# A nanobody against a bacterial NIL domain

The target was a NIL domain-containing protein from bacteria. Its site combined an alanine-rich helical surface with a neighboring strand bearing polar and charged side chains.

Target sequence: MTNARFHLTFPEHLISEPVIHRVGKDFGLVTNIRRANIEERHGWVILEVDGTDEAIAAAAAWLASQGVQVDRLEA

Starting nanobody (VHH): QLQLVESGGGLVQAGGSLRLSCTASGSVDEAGWFRQGPGKEREFVAYIDWSRGSTYYADSVKGRFTISRDNAKNTLYLQMNSLKSEDTAVYYCAAFRYTGSLLAVWGKGTRVTVSS

Structure prediction before any mutation:
């Protein structure tokens, strides 16, 4: 099990979508929102995840595939 | 600019096998396969770390599909075995590069039809 932290920036069309829920469900990750700022046309979160290295990397790739800006942070 | 070209799609009987290829015009850090079935959202299929070769699979394909790569040819493969009708989709390869953020680049897609 690895802990990783990401700064995620959401495009407008994903603000109302359950993207973080899908990260947890589809990749078997435990997710924890550390910080968030959600506005009308944009939002960002600091998301902490726990899981295998492979699952974390695949989830980050999936987020990027959806148009989420994905920045991995040092813990 | 990075370009990706898929090939290998076609019509195949249920229970059959098919191998998809995706050739990249330059270097990548990570890669994967995604698919979009009729009337469905694009879904994750498989991921590979280009340098380490470590992999991750969607539950729906685990044990049936294998992702691999050939660094010398900048080519990504998806070996699909024990195909089912629900595997019918347009398959897209994707490459991921770090340019600060993680950036996705997409191929045009190749169609796979699994008939019963």
């Amino acid at each position: 099990m690895t802990n990783a932290r990401f700064h995620l920036t959401f495009p407008e069309h994903l603000i109302s979508e359950p993207v973080i829920h899908r990260v947890g469900k589809d990749f078997g990750l435990v997710t924890n929102i550390r910080r968030a700022n959600i506005e009308e046309r944009h939002g960002w979160v600091i998301l902490e995840v726990d899981g295998t290295d492979e699952a974390i990397a695949a989830a980050a790739a999936w987020l990027a595939s959806q148009g989420v800006q994905v920045d991995r942070l040092e813990a | 600019q990075l370009q990706l070209v898929e090939s290998g799609g076609g019509l195949v009987q249920a229970g059959g096998s098919l191998r998809l290829s995706c050739t990249a015009s330059g270097s990548v850090d990570e890669a994967g396969w995604f698919r979009q079935g009729p009337g469905k959202e694009r879904e994750f299929v498989a991921y590979i770390d280009w340098s380490r070769g470590s992999t991750y699979y969607a539950d729906s394909v685990k044990g049936r599909f294998t992702i691999s790569r050939d660094n010398a040819k900048n080519t990504l493969y998806l070996q699909m075995n024990s195909l089912k009708s629900e595997d019918t989709a347009v398959y897209y390869c994707a490459a991921f590069r770090y340019t600060g953020s993680l950036l996705a680049v997409w191929g045009k897609g190749t169609r796979v039809t699994v008939s019963s």

All structures and binding effects were computed, and none was tested experimentally. Numbering ran sequentially along each chain, without an antibody scheme.

Initially, binder F34, F44, Y47, Y56, F96 and W106 lay against the helices, while S101 and L102 of the CDR3 loop met the strand. Each binder mutant was compared with the template, the best design up to that point.

## The helical surface and the adjoining strand

The first mutant combined Y to L at position 56 with L to M at position 102. Y56 had rested against target F27, E54, A55 and A58 and hydrogen-bonded to the F27 backbone. L102 had touched target A60 and A64 and paired backbones with V70. The predicted loss was large, and the template stayed. No reliable complex emerged. Leucine cannot supply tyrosine's hydrogen bond, although either change could have been responsible.

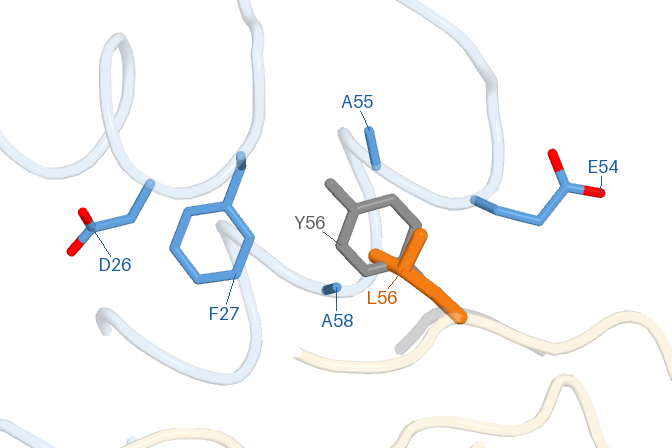
Y to L at position 56 near target F27, E54 and A58, with the old side chain gray, the new one orange and target residues blue. In every panel, a dashed line is a polar contact in that particular model; the description keeps to bonds found in a majority of the models.

G to K at position 100 came with S to T at position 101. G100 had only grazed target D71, while S101 had hydrogen-bonded to target Q69 and D71. The modelled interaction got stronger, and this mutant became the template. T101 kept only the D71 bond, K100 brushed target V70, D71 and R72, and binder L102 left target A64. These contacts did not explain the gain, though a positive charge near the aspartate may have contributed.

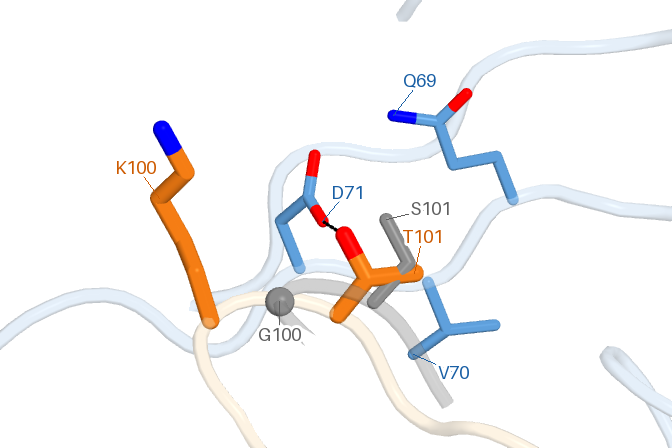
S to T at position 101 and G to K at position 100, beside target Q69, V70 and D71.

Next came Y to F at position 98 and K to Y at position 100. Y98 had leaned on target R72, and K100 had skimmed the strand. The pair was predicted to diminish binding sharply and was dropped. F98 touched target F6 and R72, and Y100 met target D71 and L73 and paired backbones with R72, while binder L102 lost its packing against target V70. Removing a hydroxyl or a charge may have outweighed the added contacts.

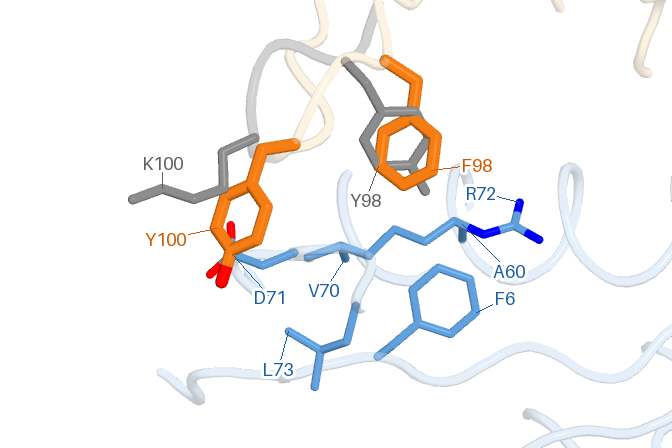
K to Y at position 100 and Y to F at position 98, with target F6, D71, R72 and L73.

## Between helix and strand

K to G at position 100 was paired with L to F at position 102. The lysine had lightly touched the strand, and the leucine had sat between target A60 and V70, backbone-bonded to the latter. A large predicted loss left the template in place. The binder could not be placed with confidence, perhaps because the ring crowded the leucine's niche or glycine loosened the loop.

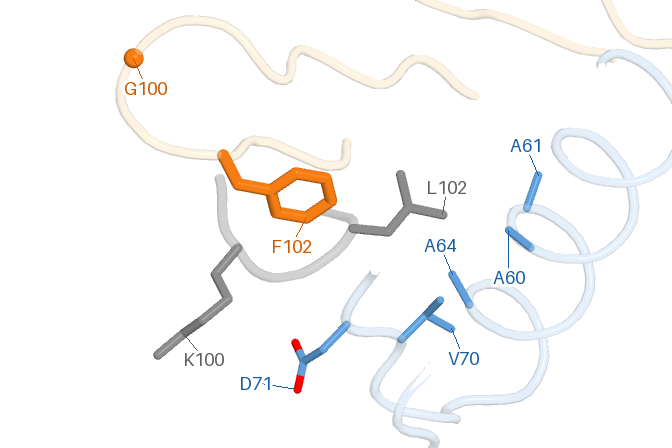
L to F at position 102 and K to G at position 100, overlaid on the template's pose near target A60, A64, V70 and D71.

Another mutant carried Y to V at position 56 and L to W at position 102, replacing the contacts around target F27 and those with target A60 and V70. It was far inferior by the score and was set aside. Its binding geometry was uncertain. Valine may have been too short for one site, or tryptophan too bulky for the other.

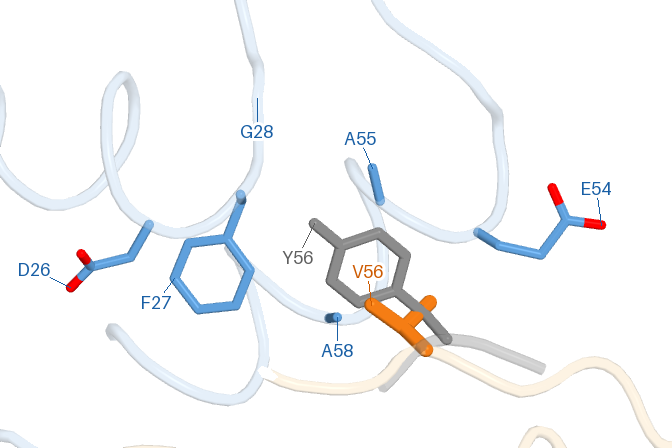
Y to V at position 56, near target F27, E54, A55 and A58.

F to V at position 96 accompanied T to H at position 101. F96 had covered target A61, and T101 had hydrogen-bonded to target D71. The changes were expected to hurt badly and were not kept. No dependable arrangement was found. An alanine offers only a methyl group, so its partner may need more reach than valine has.

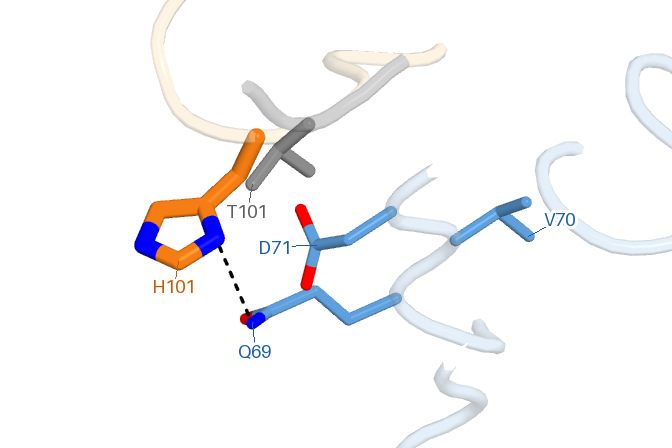
T to H at position 101, beside target Q69, V70 and D71.

Y to W at position 98 and L to E at position 102 altered the tyrosine on target R72 and the leucine between target A60 and V70. The modelled interaction got much weaker, and the template stood. There was no trustworthy structure to inspect, but a carboxylate in a nonpolar niche was a plausible cause.

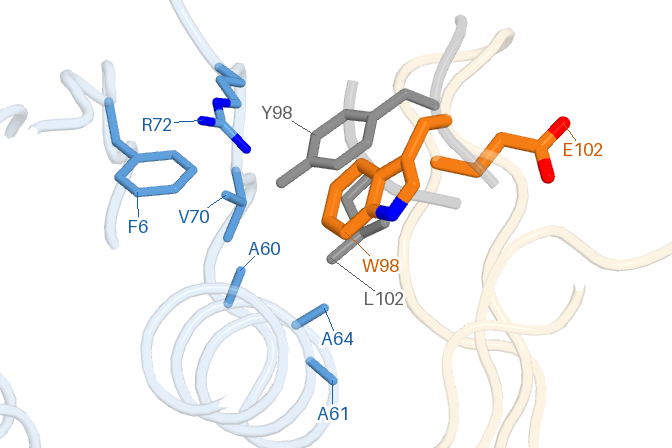
Y to W at position 98 and L to E at position 102, with target F6, A60, V70 and R72.

## The alanine patch and the CDR3 contacts

Three changes came together: Y to I at position 47, Y to I at position 98 and T to H at position 101. The old residues had contacted, respectively, target A57 and A58, target R72, and target D71. The mutant was discarded with a large predicted loss. All those contacts persisted and I98 added target A57, though binder F34 left target S65. Branched side chains may have covered the surface less well than flat rings, but the contacts gave no clear answer.

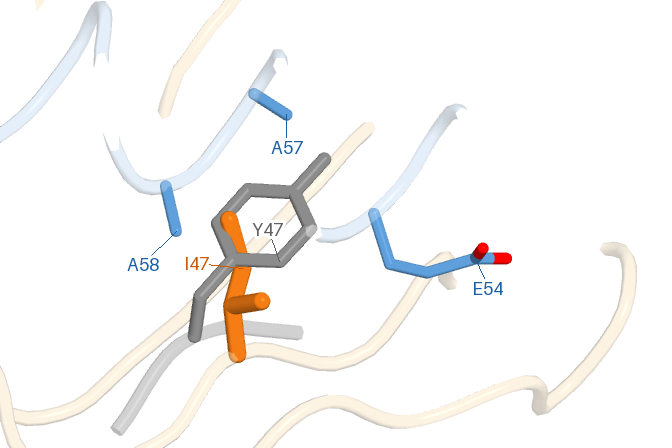
Y to I at position 47, near target E54, A57 and A58.

Y to H at position 47 and F to L at position 96 replaced the rings lying over target A57, A58 and A61. They were predicted to diminish binding greatly, and neither was retained. The model settled on no convincing complex, possibly because smaller side chains left the alanines poorly covered.

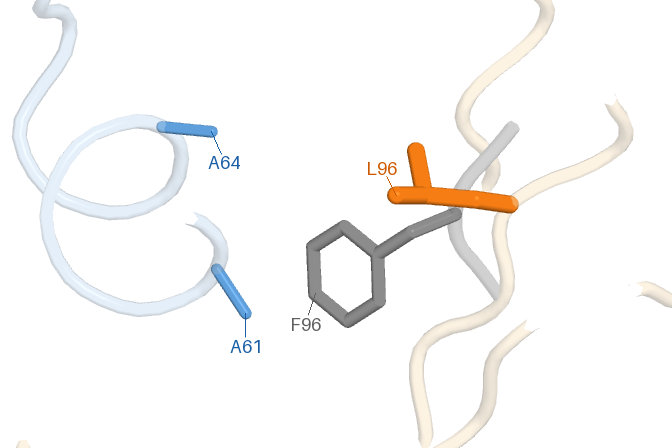
F to L at position 96, overlaid on the template's pose beside target A61 and A64.

Y to M at position 47 was combined with Y to W at position 98. The first tyrosine had touched target A57 and A58, the second target R72. A predicted gain made this the new template. M47 extended its contacts to target A61 and W98 to target F6, while binder K100 settled against target D71 and binder L102 stopped packing against target V70. Broader nonpolar contact probably helped, which suggested that glutamate had been the liability in the earlier W98 mutant.

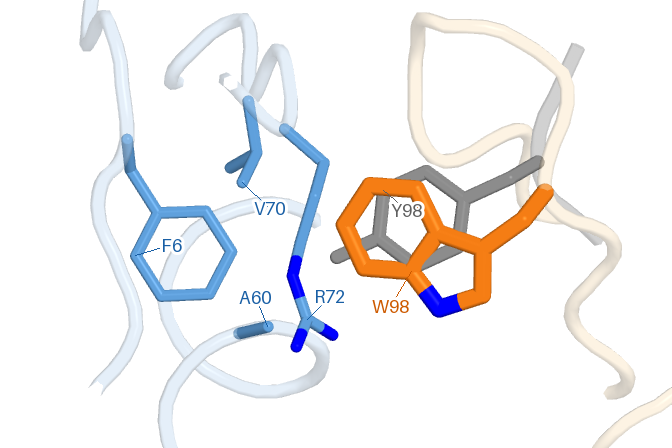
Y to W at position 98, among target F6, A60, V70 and R72.

W to Y at position 98 and K to G at position 100 restored two starting residues. W98 had lain against target F6 and R72, while K100 had touched target D71 and paired backbones with R72. The result was far inferior by the score and went no further. The backbone bond survived and binder L102 regained its packing on target V70, but the changed residues no longer reached target F6 and D71, a likely source of the loss.

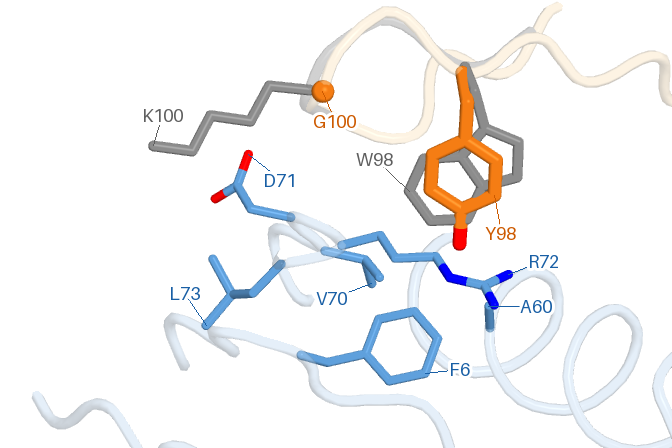
W to Y at position 98 and K to G at position 100, with target F6, D71 and R72.

## Around target D71

F to T at position 96 and T to W at position 101 changed the ring on target A61 and the hydrogen-bond partner of target D71. The predicted loss was large, so the template remained. No pose could be trusted. Small, polar threonine may have suited the alanine poorly, or tryptophan may have crowded the strand.

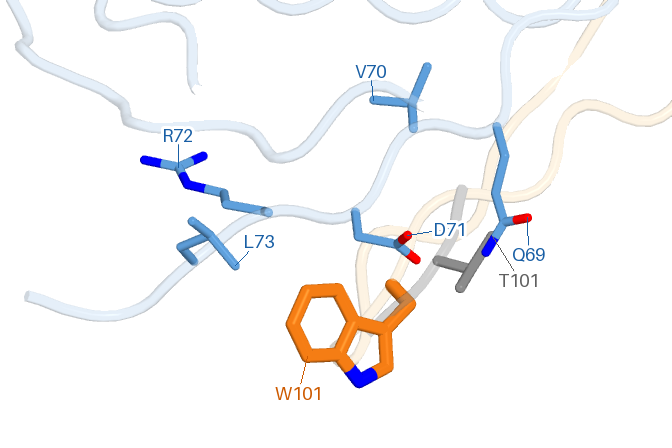
T to W at position 101, beside target Q69, D71 and L73.

The next mutant carried M to Y at position 47, D to N at position 49 and T to R at position 101. M47 had covered target A57, A58 and A61, D49 had made no consistent contact, and T101 had bonded to target D71. The set was predicted to boost binding and became the template. R101 lay along target Q69 and D71 and formed a salt bridge with the latter, Y47 met target E54, A57 and A58, and N49 remained without a steady partner. Binder R42, F44 and W98 gained target Q66, W62 and A60, respectively, while binder K100 lost its packing on target D71. The charge pair was a plausible cause, though it was not isolated.

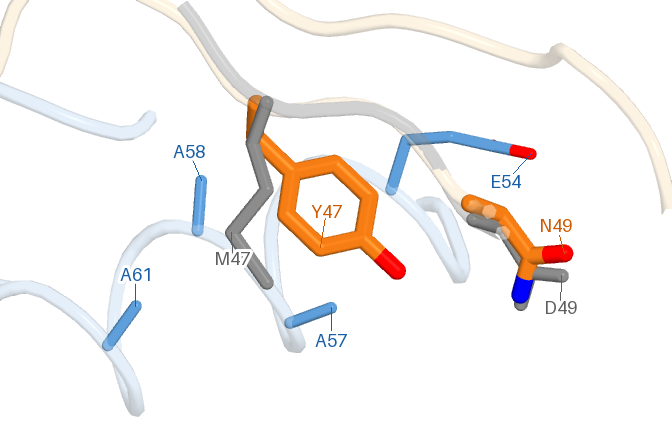
M to Y at position 47 and D to N at position 49, with target E54, A57, A58 and A61.

E to P at position 30 came with R to T at position 101. E30 had scarcely reached target A57, whereas R101 had held the salt bridge to target D71. The modelled interaction became far weaker, and the template was kept. P30 had no stable contact and T101 made only a hydrogen bond to target D71. Binder R52 gained a salt bridge with target D53, and binder Y47 left target A58. The outcome fitted a role for the arginine, although proline might also have distorted its own loop.

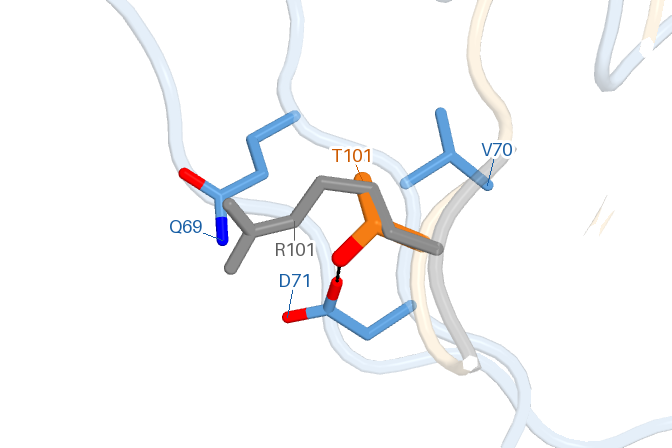
R to T at position 101, beside target Q69, V70 and D71.

## The flanks at target E54 and R72

Y to D at position 47 was joined by K to H at position 100. Y47 had covered target E54, A57 and A58, and K100 had paired backbones with target R72. The pair was expected to hurt severely and was rejected. The binder's placement was unresolved. Aspartate would have brought a negative charge near a glutamate and a nonpolar patch, probably a poor match for both.

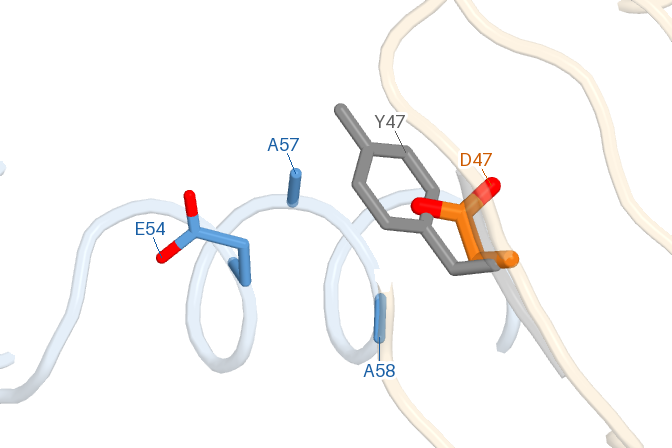
Y to D at position 47, overlaid on the template's pose near target E54, A57 and A58.

S to K at position 54 accompanied W to M at position 98. S54 had touched and hydrogen-bonded to target E54, and W98 had spanned target F6, A60, V70 and R72. A predicted loss left the template unchanged. K54 touched target E54 without a hydrogen bond or salt bridge, and M98 kept only target R72, although binder L102 regained packing on target V70. Either the missing bond or the missing ring could have accounted for the decline.

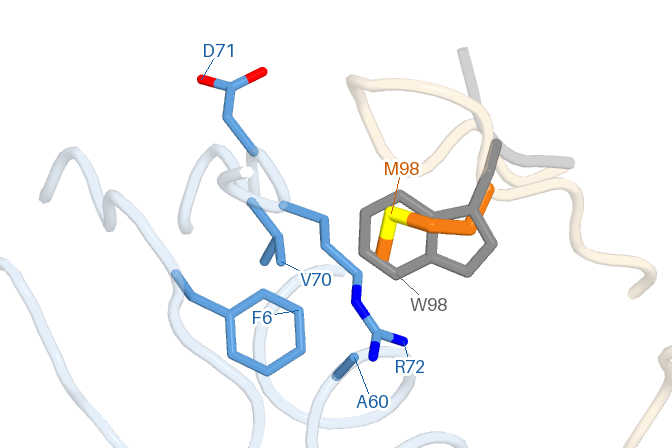
W to M at position 98, among target F6, A60, V70 and R72.

## The interface as a whole

The best design was far superior to the start by the score. It carried D to N at position 49, Y to W at position 98, G to K at position 100 and S to R at position 101.

Final sequence: QLQLVESGGGLVQAGGSLRLSCTASGSVDEAGWFRQGPGKEREFVAYINWSRGSTYYADSVKGRFTISRDNAKNTLYLQMNSLKSEDTAVYYCAAFRWTKRLLAVWGKGTRVTVSS

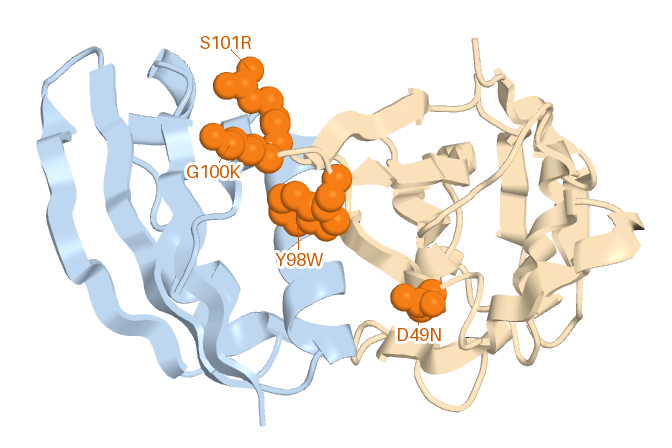
The final complex, with the target pale blue, the binder pale orange and side chains that differ from the start as orange spheres.

On the helices, the predictions favored aromatic cover: binder Y47 over target E54, A57 and A58, binder F96 over target A61, and binder Y56 against target F27, with a hydrogen bond to its backbone. Methionine also appeared acceptable at position 47. Binder F34, F44 and W106 added packing, and binder E41 and R52 formed salt bridges with target R22 and E54, though none of these was varied.

Along the strand, the predictions favored a broad ring at binder position 98, lysine at 100, arginine at 101 facing target D71, and leucine at 102, with backbone hydrogen bonds to target V70 and R72. They disfavored mutants with smaller side chains at 56 or 96, isoleucine, histidine or aspartate at 47, bulky rings at 101, or any tested replacement of K100 or L102. Because every mutant carried several changes, these preferences for single positions remained inferences.